# Side-chain edits in a nanobody modelled against a TonB C-terminal domain

The target is a TonB C-terminal domain-containing protein from Marinobacter lutaoensis.

Target sequence: MSYHDQLALRIAEVMARQPLPGVRQLKEVRRIRLELYLMANGTLTRARVMTSSGIESMDSAAYRAALAASPYPEPPGGKKGKGGEERFEVDVEVTPRSATGVRG

Starting nanobody, numbered sequentially along the chain: QVQLVESGGGLVQPGGSLRLSCVDSRSPKRYYFANWYRQAPGKERELVAALVGKGSSFYADSVKGRFTISRDNAKNTVYLQMRDLKPEDTAVYYCNLVNDDPPPAQPWGQGTQVTVSS

Computed backbone of the complex, before any changes:
């Protein structure tokens, strides 16, 4: 599992534990791209939405999940002493769910 | 639109102290964490200090032991206490307040100038 995948998984796990308004109204997979800045120990210092899903409430939910998911696994390859943080782009996917609660 | 207002900078001699403040000019908001950055002429903006959880703080090696980040939740204000200032600390200082609302593409305020010179 790549480091990028580990970041996305952490965010997705946090999102799964939080209410997400409008998810039952989804017709297709939605994707949010986040920009994260992490210290060498995996601590998040800032984040923003780079690419909107087209649905503001989902963008906000993904952003809040990214905040709550800190600390992340430590970035590989060590740190380059440039302000003490490293920048990552992460795609978060939100999958439609039926009102009947399909189990996987 | 988020509007951050940094203040408290000024001209100070080496060894001096300053306390910087950062407020969001909108209504009070809960912050997840807060950061101070600085940018000297011709250099990249760099993280100086971060307040990243319940009482957890991080500092750049160049300022450890001299700078302290803190916040007053009742006033929604974040502080950077700077002691034993050195000429190398000369820069514009910017804050970043991380709350529930995603920041805009240009999240920075005007900053506050700190100049350390004999």
């Amino acid at each position: 599992m790549s480091y990028h995948d580990q970041l996305a998984l952490r965010i997705a796990e946090v999102m799964a534990r939080q209410p997400l308004p409008g998810v039952r109204q989804l017709k297709e997979v939605r994707r949010i791209r986040l920009e994260l800045y992490l210290m060498a120990n995996g601590t998040l210092t800032r984040a923003r939405v780079m690419t909107s899903s087209g649905i503001e409430s989902m963008d906000s939910a993904a952003y809040r999940a990214a905040l709550a998911a800190s600390p992340y696994p430590e970035p590989p390859g060590g740190k380059k002493g440039k302000g003490g943080e490293e920048r990552f782009e992460v795609d978060v996917e939100v999958t439609p769910r039926s009102a009947t609660g399909v189990r996987g | 639109q988020v509007q951050l207002v940094e203040s408290g900078g000024g001209l100070v001699q080496p060894g001096g102290s300053l306390r910087l403040s950062c407020v969001d000019s909108r209504s009070p908001k809960r912050y997840y964490f807060a950061n101070w950055y600085r940018q000297a002429p011709g250099k990249e903006r760099e993280l100086v200090a971060a307040l990243v959880g319940k009482g957890s703080s991080f500092y750049a090696d160049s300022v450890k032991g001299r700078f302290t980040i803190s916040r007053d939740n009742a006033k929604n204000t974040v502080y950077l206490q700077m002691r034993d200032l050195k000429p190398e600390d000369t820069a514009v200082y910017y804050c970043n307040l991380v709350n529930d609302d995603p920041p805009p593409a240009q999240p920075w305020g005007q900053g506050t100038q700190v100049t350390v010179s004999s």

All structures and binding outcomes here are computed predictions, not measurements.

Step 1. P102D replaces a proline in the binder's CDR3 loop that packs against target Val49 and Tyr63. The modelled interaction gets much weaker, and the starting design remains the template. No reliable pose emerges, possibly because a charged, more flexible residue suits this nonpolar contact poorly.

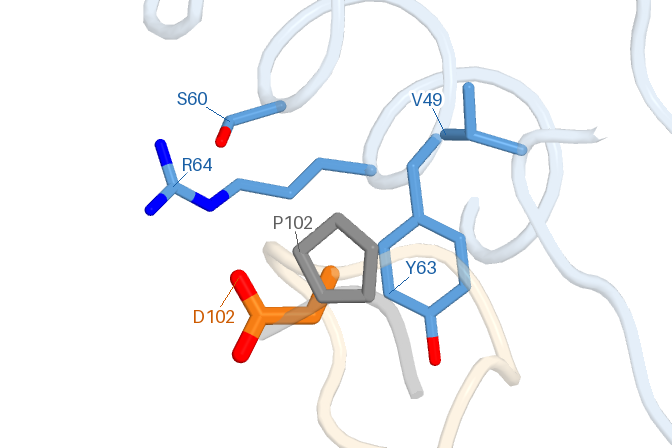
P102D overlaid on the earlier pose near target Val49 and Tyr63, with the old side chain gray, the new one orange and target residues blue. Only one of the repeated predictions is pictured each time, with dashes for its possible hydrogen bonds; a bond that most other predictions lack is treated as absent in the text.

Step 2. D101S changes the neighbouring aspartate, which only grazes target Tyr63. The edit is expected to enhance affinity and enters the template. Ser101 touches Tyr63 just as lightly, so the contacts do not explain the gain.

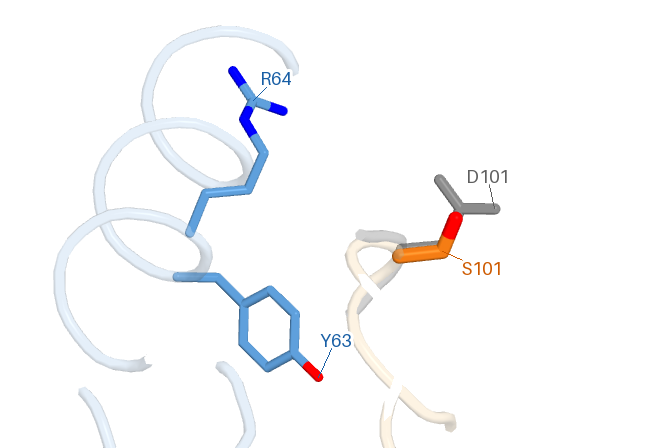
D101S beside target Tyr63 and Arg64.

Step 3. F33L alters a CDR1 phenylalanine resting on target Leu44, and N99D a CDR3 asparagine whose backbone hydrogen-bonds to target Tyr63. Predicted affinity falls sharply, and the pair is dropped. Asp99 keeps the bond, but Leu33 packs on target Thr45 instead. Binder Tyr37 and Pro103 lose their packing on target Arg46 and Ala47, respectively. Either edit could be responsible.

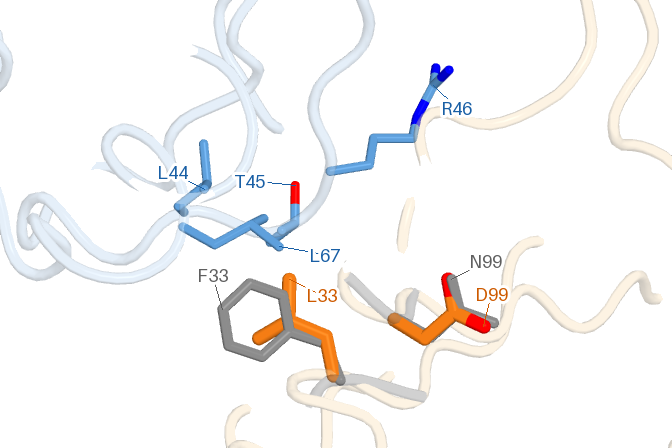
F33L and N99D with target Leu44, Thr45, Arg46 and Leu67.

Step 4. D100E lengthens a CDR3 side chain lying against target Arg64, while Q106D changes one with no steady target contact. The modelled interaction gets stronger, and both edits join the template. Glu100 still packs on Arg64 and adds a backbone hydrogen bond to it, while Asp106 stays unengaged. Binder framework residue Glu46 now packs on target Gly83. The new bond may help, although neither edit is tested alone.

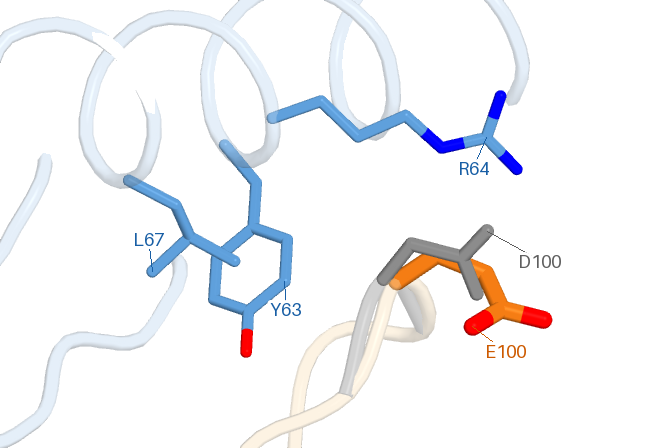
D100E with target Tyr63, Arg64 and Leu67.

Step 5. Y32D replaces a CDR1 tyrosine that packs on target Leu67, and V52K a CDR2 valine that packs on target Thr43. Together they are expected to reduce affinity greatly, so the template stands. The variant has no dependable pose. Each edit brings charge to an uncharged packing contact, which may be costly.

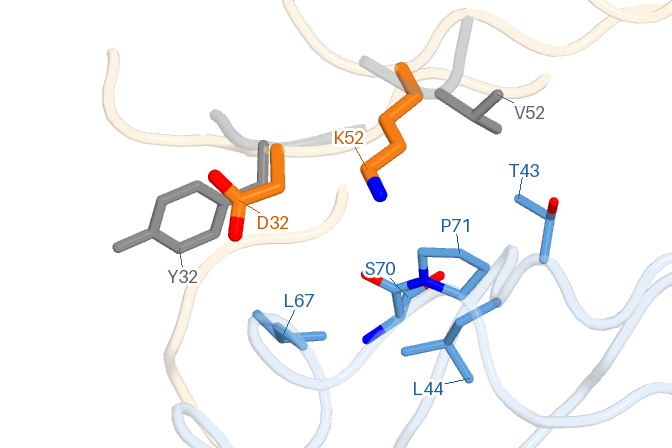
Y32D and V52K overlaid on the earlier pose near target Thr43, Leu44 and Leu67.

Step 6. F33M changes the CDR1 phenylalanine, which now only brushes target Leu44, Thr45 and Leu67, and A105N a CDR3 alanine lightly touching target Arg48. The modelled interaction weakens, and neither is kept. Met33 packs on Leu44 and Thr45 and Asn105 hydrogen-bonds to Arg48, but binder Glu46 leaves target Gly83. The local gains may not make up for changes elsewhere.

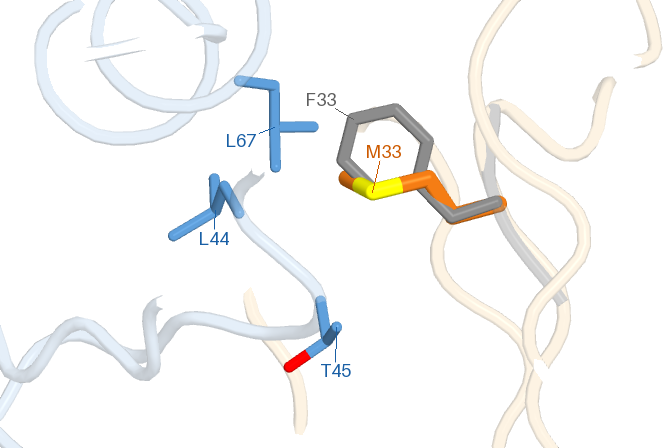
F33M with target Leu44, Thr45 and Leu67.

Step 7. N99G removes the side chain from the binder residue whose backbone bonds to target Tyr63. Predicted affinity is essentially unchanged, and the template keeps Asn99. Glycine makes the same bond, while binder Asn96 and Pro102 gain packing on target Arg46 and Ser60, respectively. The asparagine side chain appears dispensable, as fits a main-chain contact.

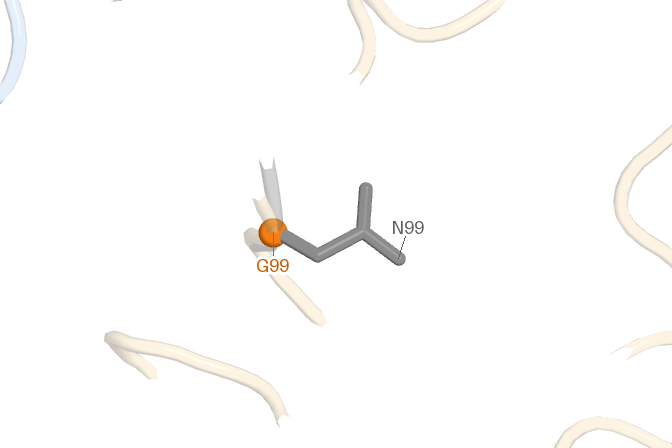
N99G, with no target residue close enough to be drawn.

Step 8. V52K and P102D are combined, replacing the binder's valine on target Thr43 and its proline on target Val49 and Tyr63. The modelled interaction gets far weaker, and both are discarded. No convincing pose is found. P102D alone had that effect in step 1, so little can be learned here about Lys52.

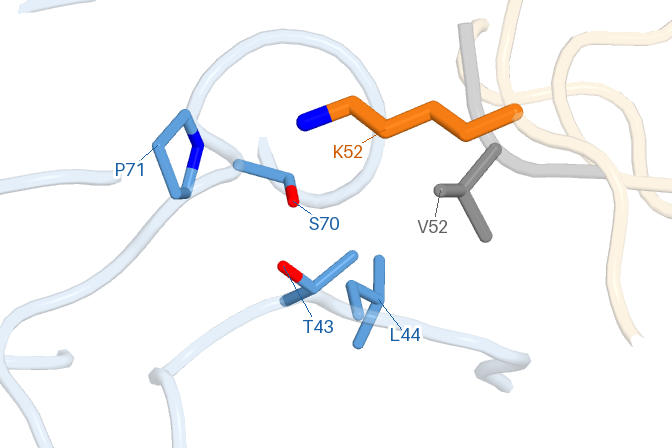
V52K overlaid on the earlier pose near target Thr43 and Leu44.

Step 9. V52K, at the contact with target Thr43, is paired with S56R, at a CDR2 serine that makes no lasting target contact. A large loss of affinity is predicted, leaving the template as it is. The pose is again uncertain. A long, charged lysine may fit badly where the compact valine sits, but V52K never appears alone, and Arg56 could contribute.

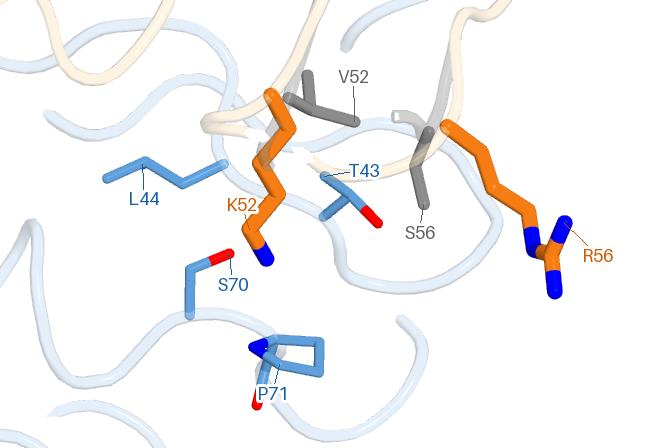
V52K and S56R overlaid on the earlier pose near target Thr43, Leu44, Ser70 and Pro71.

Step 10. V98F and P102Y put aromatic rings into CDR3, where the valine packs on target Arg46 and Leu67 and the proline on target Val49 and Tyr63. The pair is expected to reduce affinity severely and is set aside. The model cannot place the binder with confidence, perhaps because these sites lack room for larger side chains.

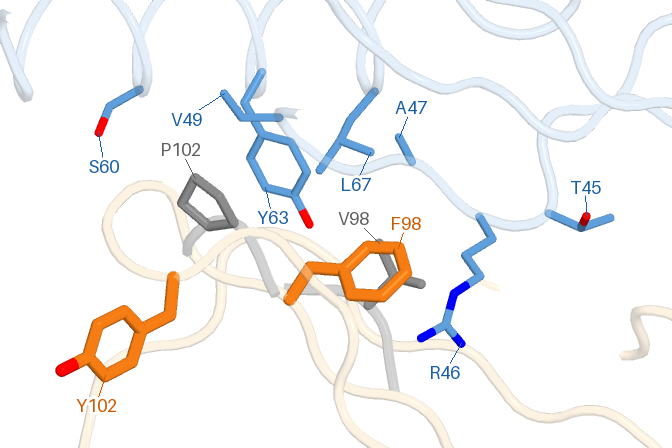
V98F and P102Y with target Arg46, Val49, Tyr63 and Leu67.

Step 11. V98F alone enlarges the binder residue lying against target Arg46 and Leu67. The modelled interaction becomes much weaker, so Val98 stays. Phe98 reaches Arg46 but no longer packs on Leu67, and binder Tyr37 loses its packing on Arg46. Binder Phe33 and Phe58 pick up target Leu67 and Thr43, respectively. This rearrangement suggests that the ring is too bulky for a site between the target's strand and helix.

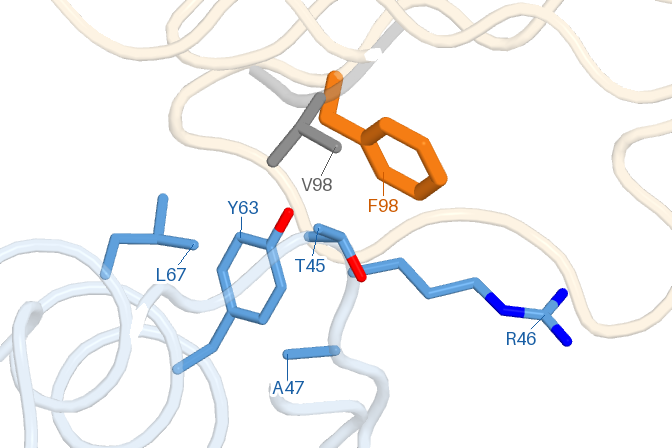
V98F with target Thr45, Arg46, Ala47, Tyr63 and Leu67.

Step 12. F33T shrinks the binder ring that skims target Leu44, Thr45 and Leu67, and P102I replaces the proline on target Val49 and Tyr63. Predicted affinity drops steeply, and neither edit is retained. No reliable pose results. Isoleucine is nonpolar, so proline's shape or backbone restraint may matter, though F33T clouds that inference.

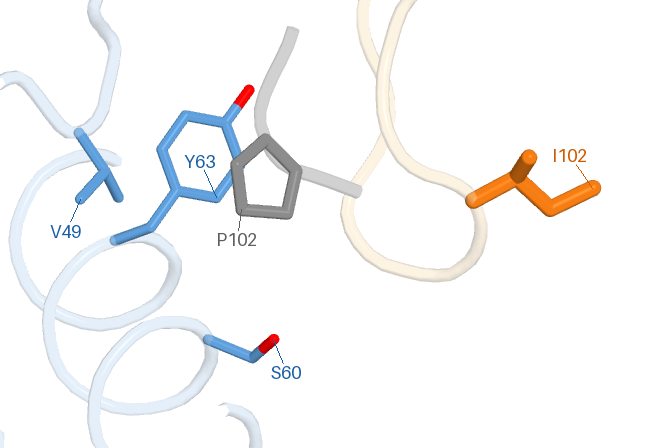
P102I overlaid on the earlier pose near target Val49, Ser60 and Tyr63.

Step 13. F58G removes a CDR2 ring that packs on target Met39. The modelled interaction holds about steady, and the template keeps its phenylalanine. Gly58 hardly reaches Met39, while binder Asn35 gains packing on target Thr45. The ring seems to contribute little, or its loss is offset.

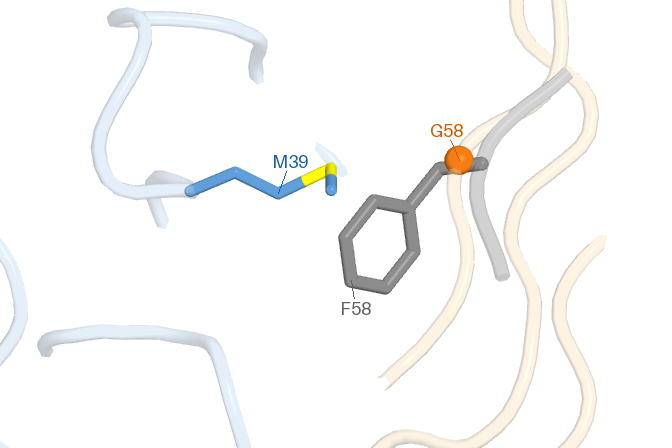
F58G beside target Met39.

Step 14. P102D returns on its own in the current template, where the proline still rests on target Val49 and Tyr63. It is expected to reduce affinity drastically and is not adopted. Once more there is no dependable pose, so the edits at binder positions 100, 101 and 106 apparently do not relieve the preference for proline.

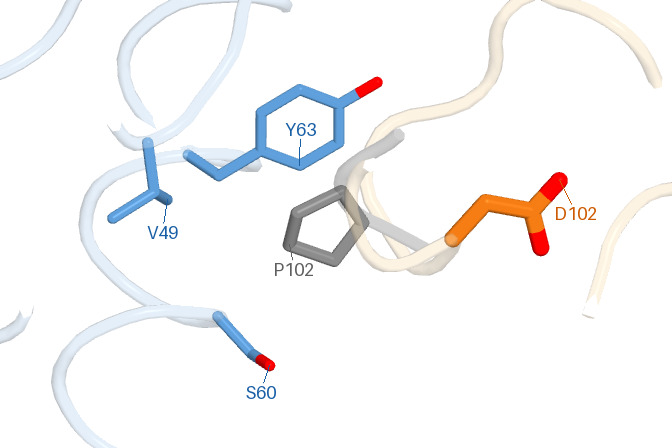
P102D overlaid on the earlier pose near target Val49, Ser60 and Tyr63.

Step 15. Y32D alone replaces the binder tyrosine on target Leu67. The modelled interaction gets far weaker, and Tyr32 stays. Asp32 packs on Leu67 and target Tyr63 and hydrogen-bonds to the latter. However, binder Pro102 leaves target Val49, and target Gly83 loses its packing with binder Glu46 and its main-chain bond with binder Leu47. The short, charged residue may shift the binder at the expense of these contacts.

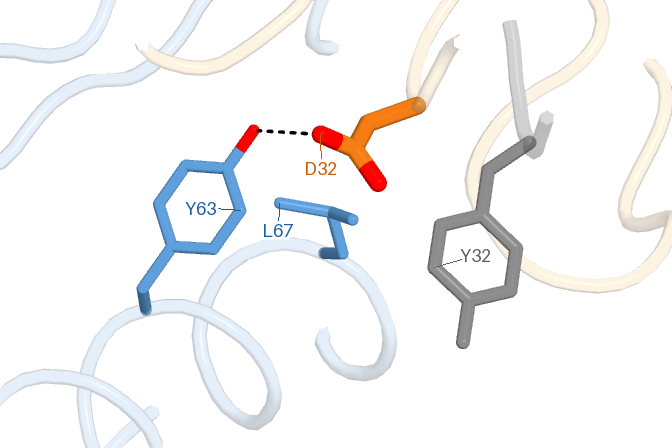
Y32D with target Tyr63 and Leu67.

Step 16. N96I changes a CDR3 asparagine grazing target Thr45 and Arg46, and V98T makes the valine on target Arg46 and Leu67 more polar. Predicted affinity is greatly reduced, and the template is unchanged. Ile96 only brushes Arg46, and Thr98 keeps just Leu67. Binder Phe33 and Leu47 gain packing on target Leu67 and Glu85, respectively, while binder Glu46 loses target Gly83. Both replacements of Val98 with a modelled pose give up one of its partners, suggesting that valine suits the site, though Ile96 may share the blame.

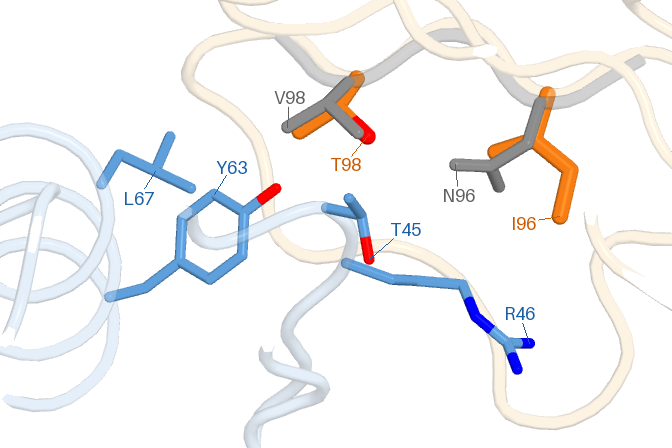
N96I and V98T with target Thr45, Arg46, Tyr63 and Leu67.

Step 17. F33Q replaces the binder ring lightly touching target Leu44, Thr45 and Leu67, and P103K a CDR3 proline packed on target Ala47, Arg48 and Tyr63. Predicted affinity stays about level, and the edits are not carried forward. The binder, however, adopts a different pose. Gln33 hydrogen-bonds to target Asn41 and Thr43. Lys103 packs on target Ala69, Ser70 and Pro71, bonds through its backbone to target Arg17, and lies near the like charge of target Arg10. The tie therefore does not show that the original pose tolerates either edit.

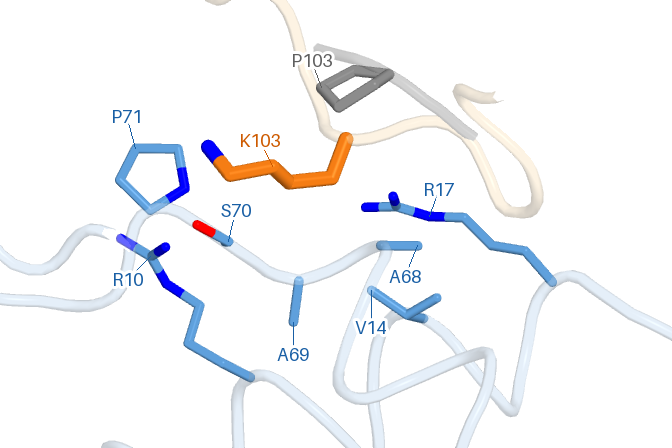
P103K, with the old binder overlaid on the new pose, near target Arg10, Arg17, Ala69, Ser70 and Pro71.

Step 18. P103G removes the binder's proline ring from target Ala47, Arg48 and Tyr63. The modelled interaction weakens greatly, so Pro103 remains. No trustworthy pose is obtained. Glycine offers little packing surface and loosens the loop, and either effect could undermine this arrangement.

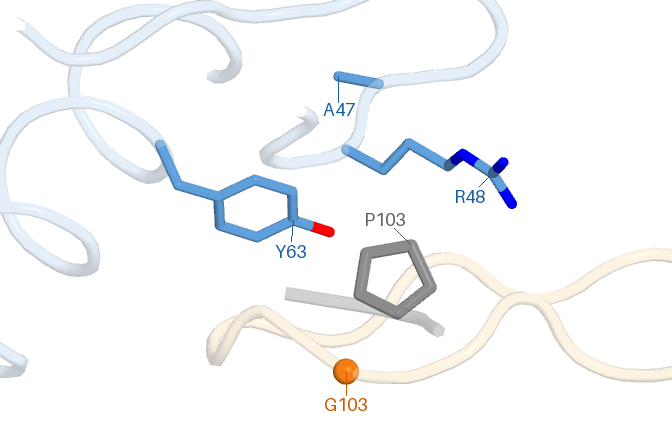
P103G with target Ala47, Arg48 and Tyr63.

The best design is the template from step 4, carrying D100E, D101S and Q106D. It is predicted to bind far more strongly than the starting nanobody, with moderate confidence in the modelled interface.

Final sequence: QVQLVESGGGLVQPGGSLRLSCVDSRSPKRYYFANWYRQAPGKERELVAALVGKGSSFYADSVKGRFTISRDNAKNTVYLQMRDLKPEDTAVYYCNLVNESPPPADPWGQGTQVTVSS

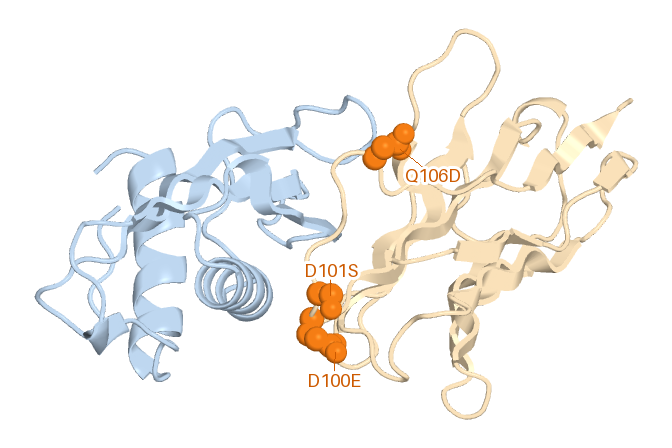
The final complex, with the target pale blue, the binder pale orange and the side chains that differ from the start as orange spheres.

The predictions favor a binder that covers the target's strand from Thr45 to Val49 and the helix bearing Tyr63, Arg64 and Leu67 with compact CDR3 residues. They support valine at binder position 98, prolines at 102 and 103, and an aromatic tyrosine at 32 against target Leu67. Serine is preferred to aspartate at 101, and Glu100 against target Arg64 is favored in combination with Asp106. Valine at 52 and phenylalanine at 33 are the cautious choices, since neither is edited alone, whereas the side chains at 58 and 99 appear dispensable.

The modelled interface also uses residues that are never varied. Binder Asn35 bonds to the backbone of target Thr45, Tyr37 bonds to target Arg46 and Glu85, Trp108 packs on that arginine, and Glu46 and Leu47 meet target Gly83. The predictions argue against aspartate at binder position 32 or 102, a bulky ring at 98, glycine at 103 and, less certainly, lysine at 52. They also disfavor new local contacts that come at the cost of established ones.